Mutating a nanobody against a Bacteroidales HD domain-containing protein

Target sequence: MTRQDYEAYLERYAEKIEIIRQQAHELHQSVNQIYGDGLPYGYHLDMVVQGVCDYGHLVCAKEDDVLPLFFGSYYHDSIEDARLTYNDVMHVARNLLTEEQALMATEIVYALTNDKGRTRAERAGEKYYAGIRETPYAPFVKLCDRLANTTYSCSAMDSDNTRMKEVYKQEMGHFLQSINAKSDDVRLAVPHEVVLKIAECVIGDIEREERDGTAWWLE

Starting nanobody: QVQLVESGGGLVQPGGSLRLSCAASGFSFDESALTWVRQAPGKGPEWIATIFSSGRAFYDDSTKGRFTISRDNAKNTLYLQMTSLKPEDTALYYCAKLRGYFLLIYEGSFEYRGPGTQVTVSS

Folding the sequences together gives this model.
């Protein structure tokens, strides 16, 4: 959709989006989850959703998908990190969204939940990414999560964040291939504009690295 | 034309209170979400609170419990009641109507905003 139409829908639904934000912040605070150097986890959630605000017009297919997209983005770690089940997320979503919207939102959250107890096989990692590629908006939310983490690593001044910046740079090609559904469905898109935004952070000399072929995923 | 005009700022001692007002005209005030934002010198704008047409209000964590946003639709006026003021609350305070959803405030976020009123908290 157009940027202008997307912004109009965000304004229309701003009250519900803020309710979702407050609930997600409270949820992660209730389990004392920390982000980075002692920040509340809500800081990370807000960074992820800022990417959804800035770039969501590139993937959002219709007005009715705005609320599920924001719910899925705010709640994306609720099962993995905050002890919710699929049914808990669905119950919370139903209080704010239509049944169809709540299902879409819950499927986004579920797709972004890493499968625990499968640490020994490469196929466990592939099953996770296959779920992302099959779920509308999940590739985009995962991309915004990576944007948030790389942006934080680039703004921090300690050695652990410098190390993570290099890790993200080395992983970027495989990551992008893993979330790419290779589909004409706009809701499964991995917008190149977001990839370039991540690149501004993790790559010092974009022109040289493109010329040398070391940042092939920028194309 | 759209106007948003803030008043009620000034110099106050730590622990003091102030009530800011924002007189609005030229748009559908009663149908709009309205926001208080502050900006200290050399810093970016900071979201404080938003009140929706429903009357529901939301606050940034740093001012929650100390600041209260309210609206009077009959007078087209937005208020910010500030209590337990601290030196770090020193800033230019302005009311705004934001474009889209407010998460991070930047220059492009404002559909309309006022010129602001200065609040200085100093011992």
């Amino acid at each position: 959709m157009t940027r202008q139409d997307y912004e109009a829908y965000l304004e229309r639904y701003a009250e519900k989006i803020e309710i979702i934000r407050q609930q997600a912040h409270e949820l992660h605070q209730s389990v004392n989850q920390i982000y980075g150097d002692g920040l509340p986890y809500g800081y990370h959630l807000d960074m992820v959703v800022q990417g959804v605000c800035d770039y969501g017009h590139l993937v959002c297919a219709k007005e009715d998908d705005v609320l599920p997209l924001f719910f899925g983005s705010y709640y994306h770690d609720s099962i993995e990190d905050a002890r919710l089940t699929y049914n808990d997320v669905m119950h919370v979503a139903r209080n704010l969204l239509t049944e169809e919207q709540a299902l879409m939102a819950t499927e986004i959250v579920y797709a972004l939940t890493n499968d625990k107890g499968r640490t020994r096989a490469e196929r466990a990692g592939e099953k996770y990414y296959a779920g992302i590629r099959e779920t509308p908006y999940a590739p985009f939310v995962k991309l915004c999560d990576r944007l948030a983490n790389t942006t934080y690593s680039c703004s921090a001044m300690d050695s652990d964040n410098t190390r993570m910046k290099e890790v993200y740079k080395q992983e970027m090609g495989h990551f992008l291939q893993s979330i790419n559904a290779k589909s004409d469905d706009v809701r499964l898109a991995v917008p190149h504009e977001v990839v370039l935004k991540i690149a501004e952070c993790v790559i010092g000399d974009i022109e040289r690295e493109e010329r040398d072929g070391t940042a092939w995923w920028l194309e | 034309q759209v106007q948003l005009v803030e008043s009620g700022g000034g110099l106050v001692q730590p622990g003091g209170s102030l009530r800011l007002s924002c007189a609005a005209s030229g748009f559908s005030f009663d149908e709009s979400a309205l926001t208080w934002v502050r900006q200290a010198p050399g810093k970016g704008p900071e979201w404080i609170a938003t009140i929706f047409s429903s009357g529901r209000a939301f606050y940034d964590d740093s001012t929650k419990g100390r600041f209260t946003i309210s609206r009077d639709n009959a007078k087209n006026t937005l208020y910010l009641q500030m209590t337990s003021l601290k030196p770090e609350d020193t800033a230019l305070y302005y009311c705004a109507k934001l474009r889209g959803y407010f998460l991070l405030i930047y220059e492009g976020s404002f559909e309309y905003r006022g010129p602001g009123t200065q609040v200085t908290v100093s011992s």

The site on this HD domain-containing protein is helical and rich in acidic residues. From the nanobody's CDR2 loop, Phe52, Ser54, Arg56 and Phe58 meet the target between Ala14 and Gln22. In CDR3, Lys97 forms a salt bridge with target Glu11, Tyr101 and Phe102 lie against target Glu18, and Leu103 and Leu104 reach target Gln50. Residues are numbered sequentially along each chain, not by an antibody scheme.

All structures and binding outcomes here are computed, not measured. Each round mutates the current lead, the best design so far.

Round 1 makes Phe58→Ser, after which the predicted affinity is far lower. The phenylalanine rests on target Glu18, Ile19 and Gln22, whereas the serine variant cannot be placed reliably on the target. Serine is probably too small to cover that surface.

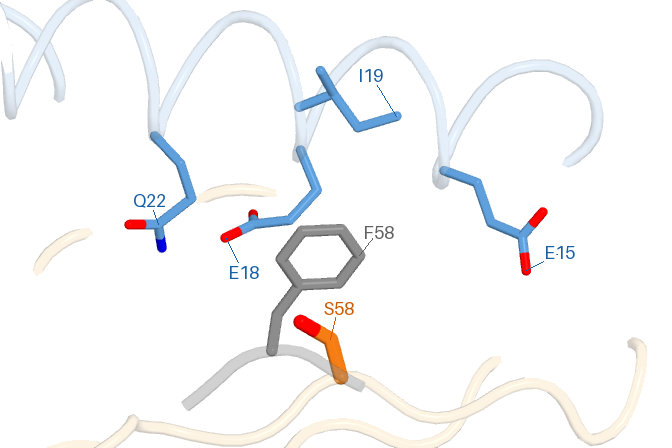
Phe58→Ser, with the old side chain in gray, the new one in orange, and target Glu15, Glu18, Ile19 and Gln22 in blue. Only one of the repeated predictions is pictured each time, with dashes for its possible hydrogen bonds; the text counts only contacts that most of the models share.

In round 2, the model suggests that Phe58→Ile greatly hinders recognition of the target, and again no dependable binding mode emerges. Hydrophobicity alone therefore seems insufficient: a branched aliphatic side chain lacks the broad, flat face that a ring can lay against a helix.

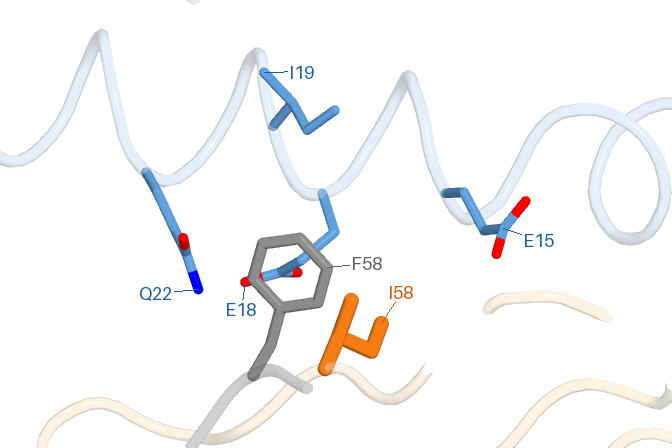
Phe58→Ile beside target Glu15, Glu18, Ile19 and Gln22.

With Tyr101→Trp + Leu103→Asn in round 3, the binder likely ranks far below the current lead. Tryptophan reaches target Arg21, Cys53 and Tyr74 but gives up the tyrosine's hydrogen bond to target Glu18. Asparagine trades the leucine's contacts with target Asp46, Val49 and Gln50 for a hydrogen bond to target Arg21. Either exchange could be responsible.

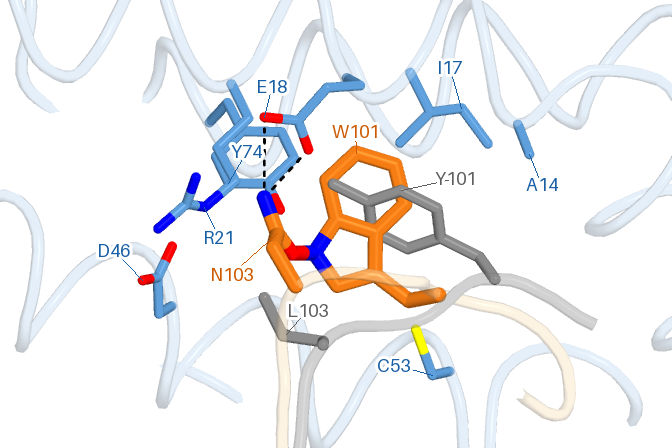
Tyr101→Trp + Leu103→Asn among target Ile17, Glu18, Arg21, Asp46, Cys53 and Tyr74.

After Gly100→Tyr in round 4, the predicted affinity is higher. Glycine only grazes the target, while tyrosine hydrogen-bonds to target Glu7 and lies against Leu10 and Cys53, plausibly filling unused space. The binder also shifts: its Tyr101 leaves target Leu10, Ala14 and Ile17, and its Phe102 now covers them. This variant becomes the current lead.

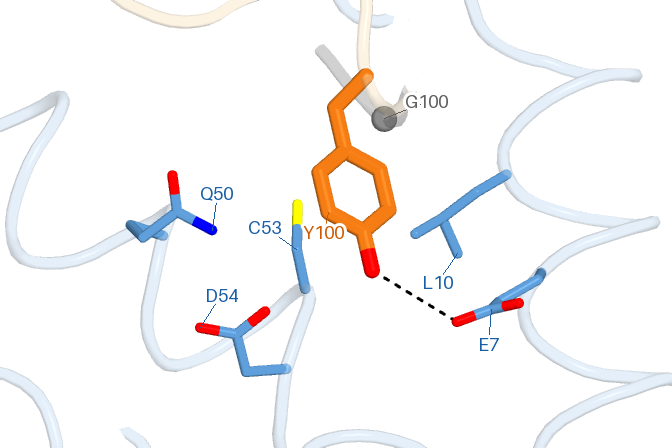
Gly100→Tyr near target Glu7, Leu10 and Cys53, with the old binder laid onto the new pose.

In round 5, the model suggests that Phe102→Tyr hinders recognition. In the current lead, Phe102 sits among target Leu10, Ala14, Ile17, Glu18, Val49, Cys53 and Phe70, with its backbone hydrogen-bonded to target Arg21 and Tyr74. Of these partners, tyrosine keeps only Ala14 and Ile17. Its hydroxyl may be hard to accommodate in this largely nonpolar patch.

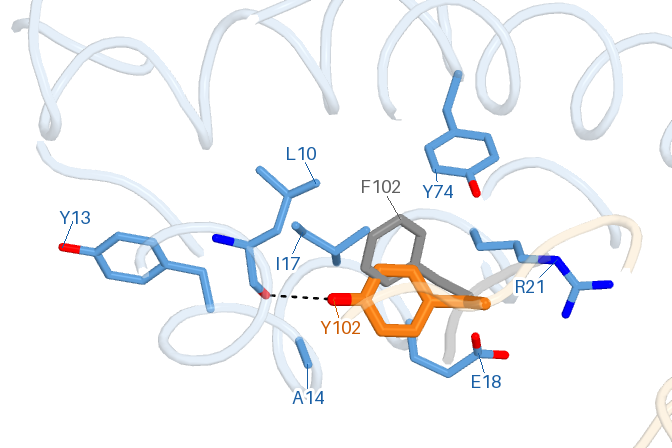
Phe102→Tyr with target Leu10, Ala14, Ile17, Glu18, Arg21 and Tyr74.

With Arg56→Phe + Phe58→Asn in round 6, the binder likely ranks below the current lead. Phe56 touches target Glu15 and Ile19, just as arginine does. Asn58 hydrogen-bonds to target Glu18 but loses the ring's packing along the helix. That loss would fit the earlier results at position 58, although the two mutations cannot be separated.

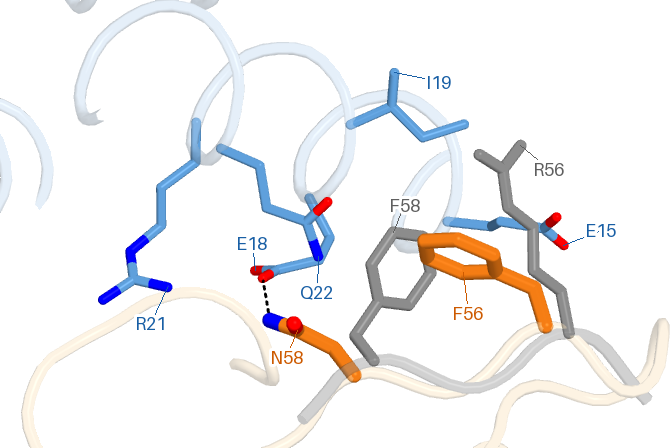
Arg56→Phe + Phe58→Asn facing target Glu15, Glu18, Ile19 and Gln22.

Round 7 makes Phe52→Ile + Tyr101→Arg, and the computed affinity falls steeply. In the current lead, Phe52 covers target Ala14, Glu15 and Glu18, while Tyr101 only brushes that last glutamate. The variant has no trustworthy docked structure, so its contacts cannot show which mutation does the damage.

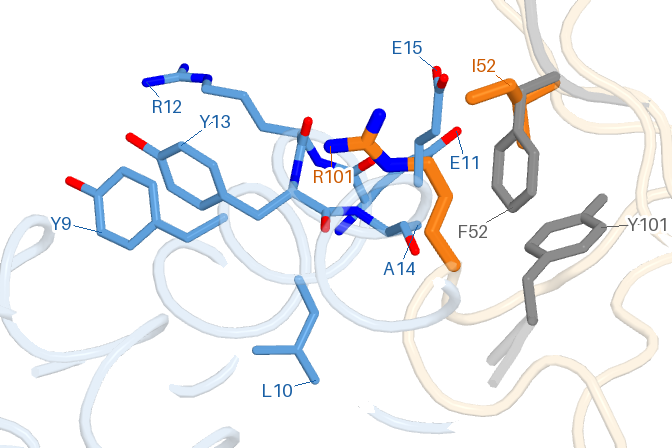
Phe52→Ile + Tyr101→Arg laid onto the earlier design's pose, near target Leu10, Glu11, Ala14 and Glu15.

In round 8, Phe102→Pro is predicted to impair recognition. Proline touches target Ile17, Val49, Phe70 and Tyr74, a smaller footprint than phenylalanine's, and the backbone hydrogen bonds disappear. Binder Tyr100 also loses its hydrogen bond to target Glu7, leaning on that residue instead. Proline's compact ring and restricted backbone may both contribute.

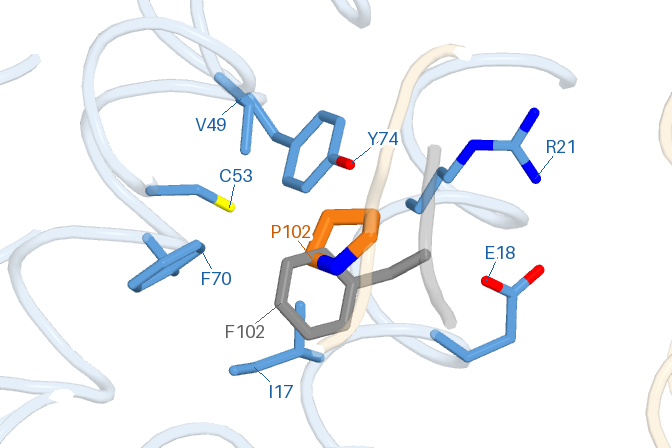
Phe102→Pro among target Ile17, Arg21, Val49, Phe70 and Tyr74.

With Ser53→Lys + Leu103→Pro in round 9, the binder likely ranks above the current lead, and both mutations are carried forward. Position 53 has no consistent target contact before or after. Leucine lies on target Asp46, Val49, Gln50 and Cys53, whereas proline here meets target Arg21. Binder Tyr101 gains packing on target Ala14 and Glu18 as Phe102 withdraws from them. Proline may favor a better-fitting loop shape, but this round does not isolate it.

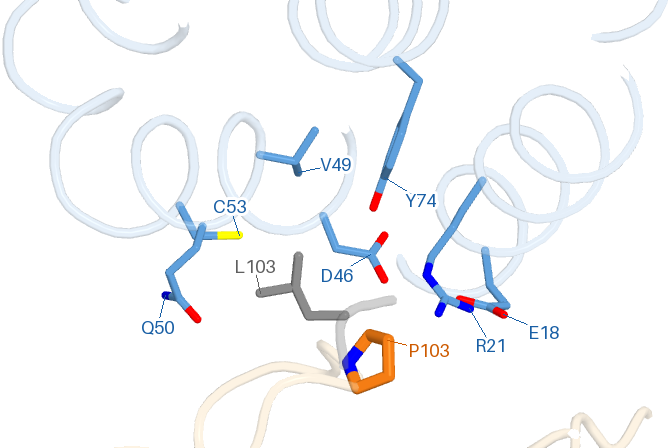
Leu103→Pro with target Arg21, Asp46, Val49, Gln50 and Cys53.

After Arg56→Asn in round 10, the predicted affinity is higher, and Asn56 joins the current lead. Arginine rests against target Glu15 and Ile19 without forming a salt bridge. The shorter asparagine hydrogen-bonds to Glu15, and binder Tyr100 gains a hydrogen bond to target Arg3. A well-placed amide seems to serve better here than a long, flexible, positively charged side chain.

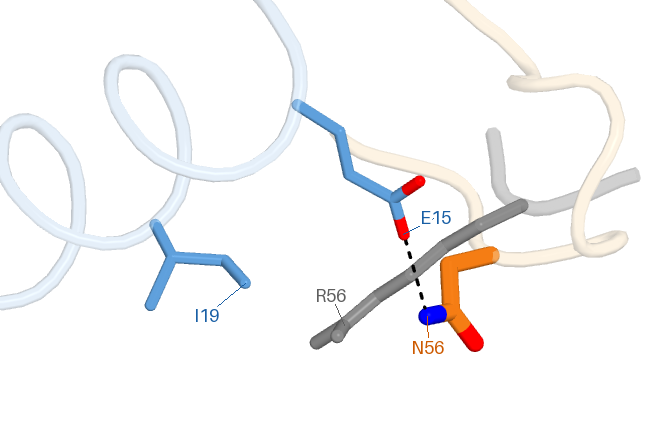
Arg56→Asn beside target Glu15 and Ile19.

In round 11, the model suggests that Leu104→His hinders recognition. Leucine nestles against target Asp46 and Met47, while histidine makes only glancing contact with target Gln50. The polar ring is probably a poorer partner for methionine than an aliphatic side chain is.

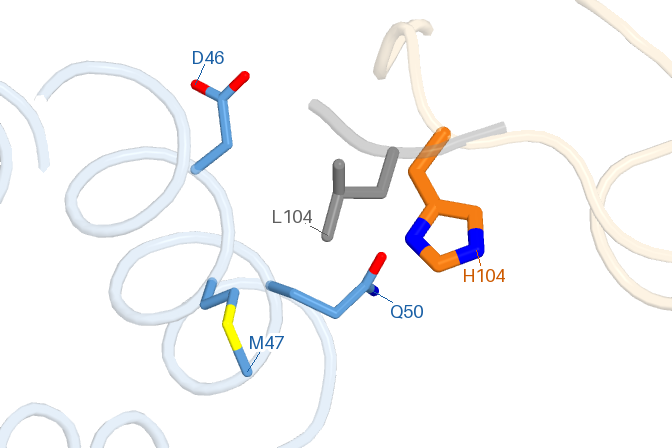
Leu104→His near target Asp46, Met47 and Gln50.

With Phe52→Tyr in round 12, the binder likely ranks alongside the current lead. Both rings cover target Ala14, Glu15 and Glu18, so the added hydroxyl appears to be tolerated without contributing anything. The current lead keeps Phe52.

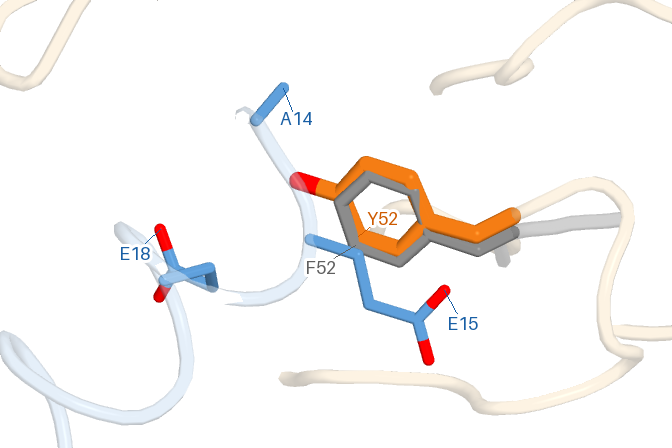
Phe52→Tyr against target Ala14, Glu15 and Glu18.

After Ser54→Arg + Leu104→Lys in round 13, the expected affinity is much lower. Arginine loses the serine's hydrogen bond to target Glu15 and finds no lasting partner. Lysine merely skims target Met47 and Gln50, giving up the leucine's packing, and binder Phe52 loses contact with target Glu18. Whichever mutation matters more, adding positive charge does not guarantee salt bridges to an acidic surface.

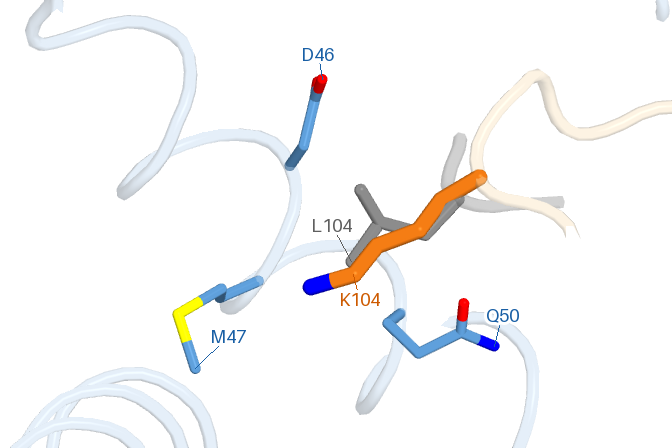
Leu104→Lys near target Asp46, Met47 and Gln50.

In round 14, the model suggests that Phe52→Tyr + Pro103→Leu strongly hinders recognition. Tyr52 keeps the same contacts and is neutral alone in round 12, which points to position 103. In the current lead, proline now lies on target Asp46, Val49, Gln50 and Cys53. Leucine keeps all but Cys53, and binder Tyr100 gains a hydrogen bond to target Glu7. These small differences hardly explain so large a drop; proline's restraint on the loop may be what matters.

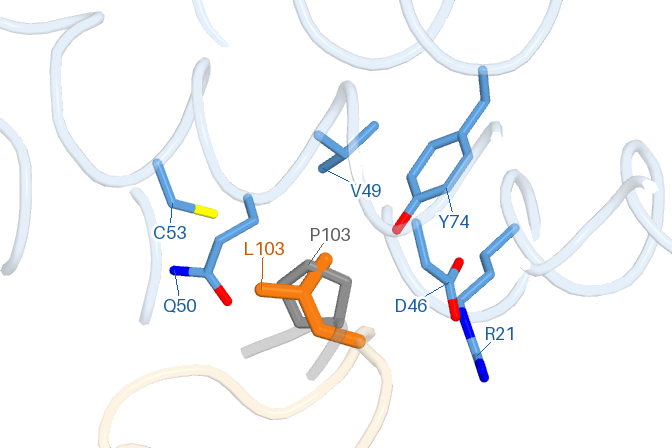
Pro103→Leu with target Asp46, Val49, Gln50 and Cys53.

With Ser54→Asp + Phe58→Leu in round 15, the binder likely ranks far below the current lead, and its placement becomes uncertain. Aspartate would put a negative charge where serine hydrogen-bonds to target Glu15, and leucine removes the ring from target Glu18, Ile19 and Gln22. Both are plausible causes.

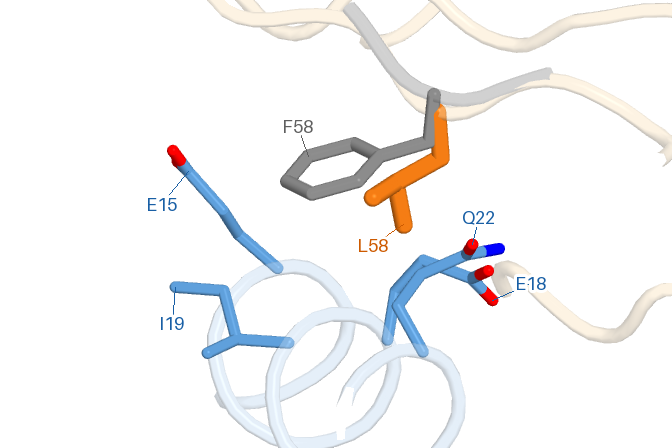
Phe58→Leu laid onto the earlier design's pose, beside target Glu15, Glu18, Ile19 and Gln22.

The best design overall comes from round 10 and carries Ser53→Lys + Arg56→Asn + Gly100→Tyr + Leu103→Pro. It is predicted to bind far better than the starting nanobody, and its interface is modelled with confidence.

Final nanobody: QVQLVESGGGLVQPGGSLRLSCAASGFSFDESALTWVRQAPGKGPEWIATIFKSGNAFYDDSTKGRFTISRDNAKNTLYLQMTSLKPEDTALYYCAKLRYYFPLIYEGSFEYRGPGTQVTVSS

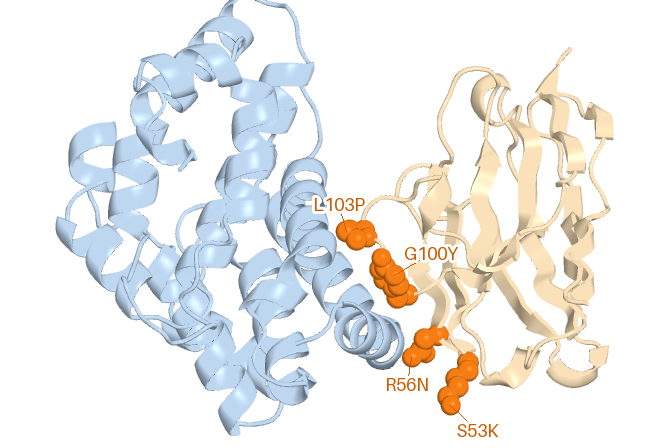
The whole final complex, with the target in pale blue, the binder in pale orange and the mutated side chains as orange spheres.

For this target, the predictions favor a CDR2 that combines rings with small hydrogen-bond donors. Phenylalanine at binder position 58 covers target Glu18, Ile19 and Gln22, and every variant lacking it fares worse. Position 52 accepts phenylalanine or tyrosine, while the neutral Ser54 and Asn56 both bond to target Glu15.

In CDR3, they favor tyrosine at 100 against target Arg3, Glu7, Leu10 and Glu11, proline at 103, and leucine at 104 on target Asp46 and Met47. Binder Lys97, never varied, keeps its salt bridge to target Glu11. An aromatic ring occupies the nonpolar patch around target Leu10, Ile17 and Phe70: Phe102 supplies it in an intermediate design, and Tyr101 in the final one, where it also hydrogen-bonds to target Tyr74. The predictions argue against tyrosine or proline at 102 while that residue fills the patch, against polar replacements at 104 and, from paired mutations only, against either charge at 54.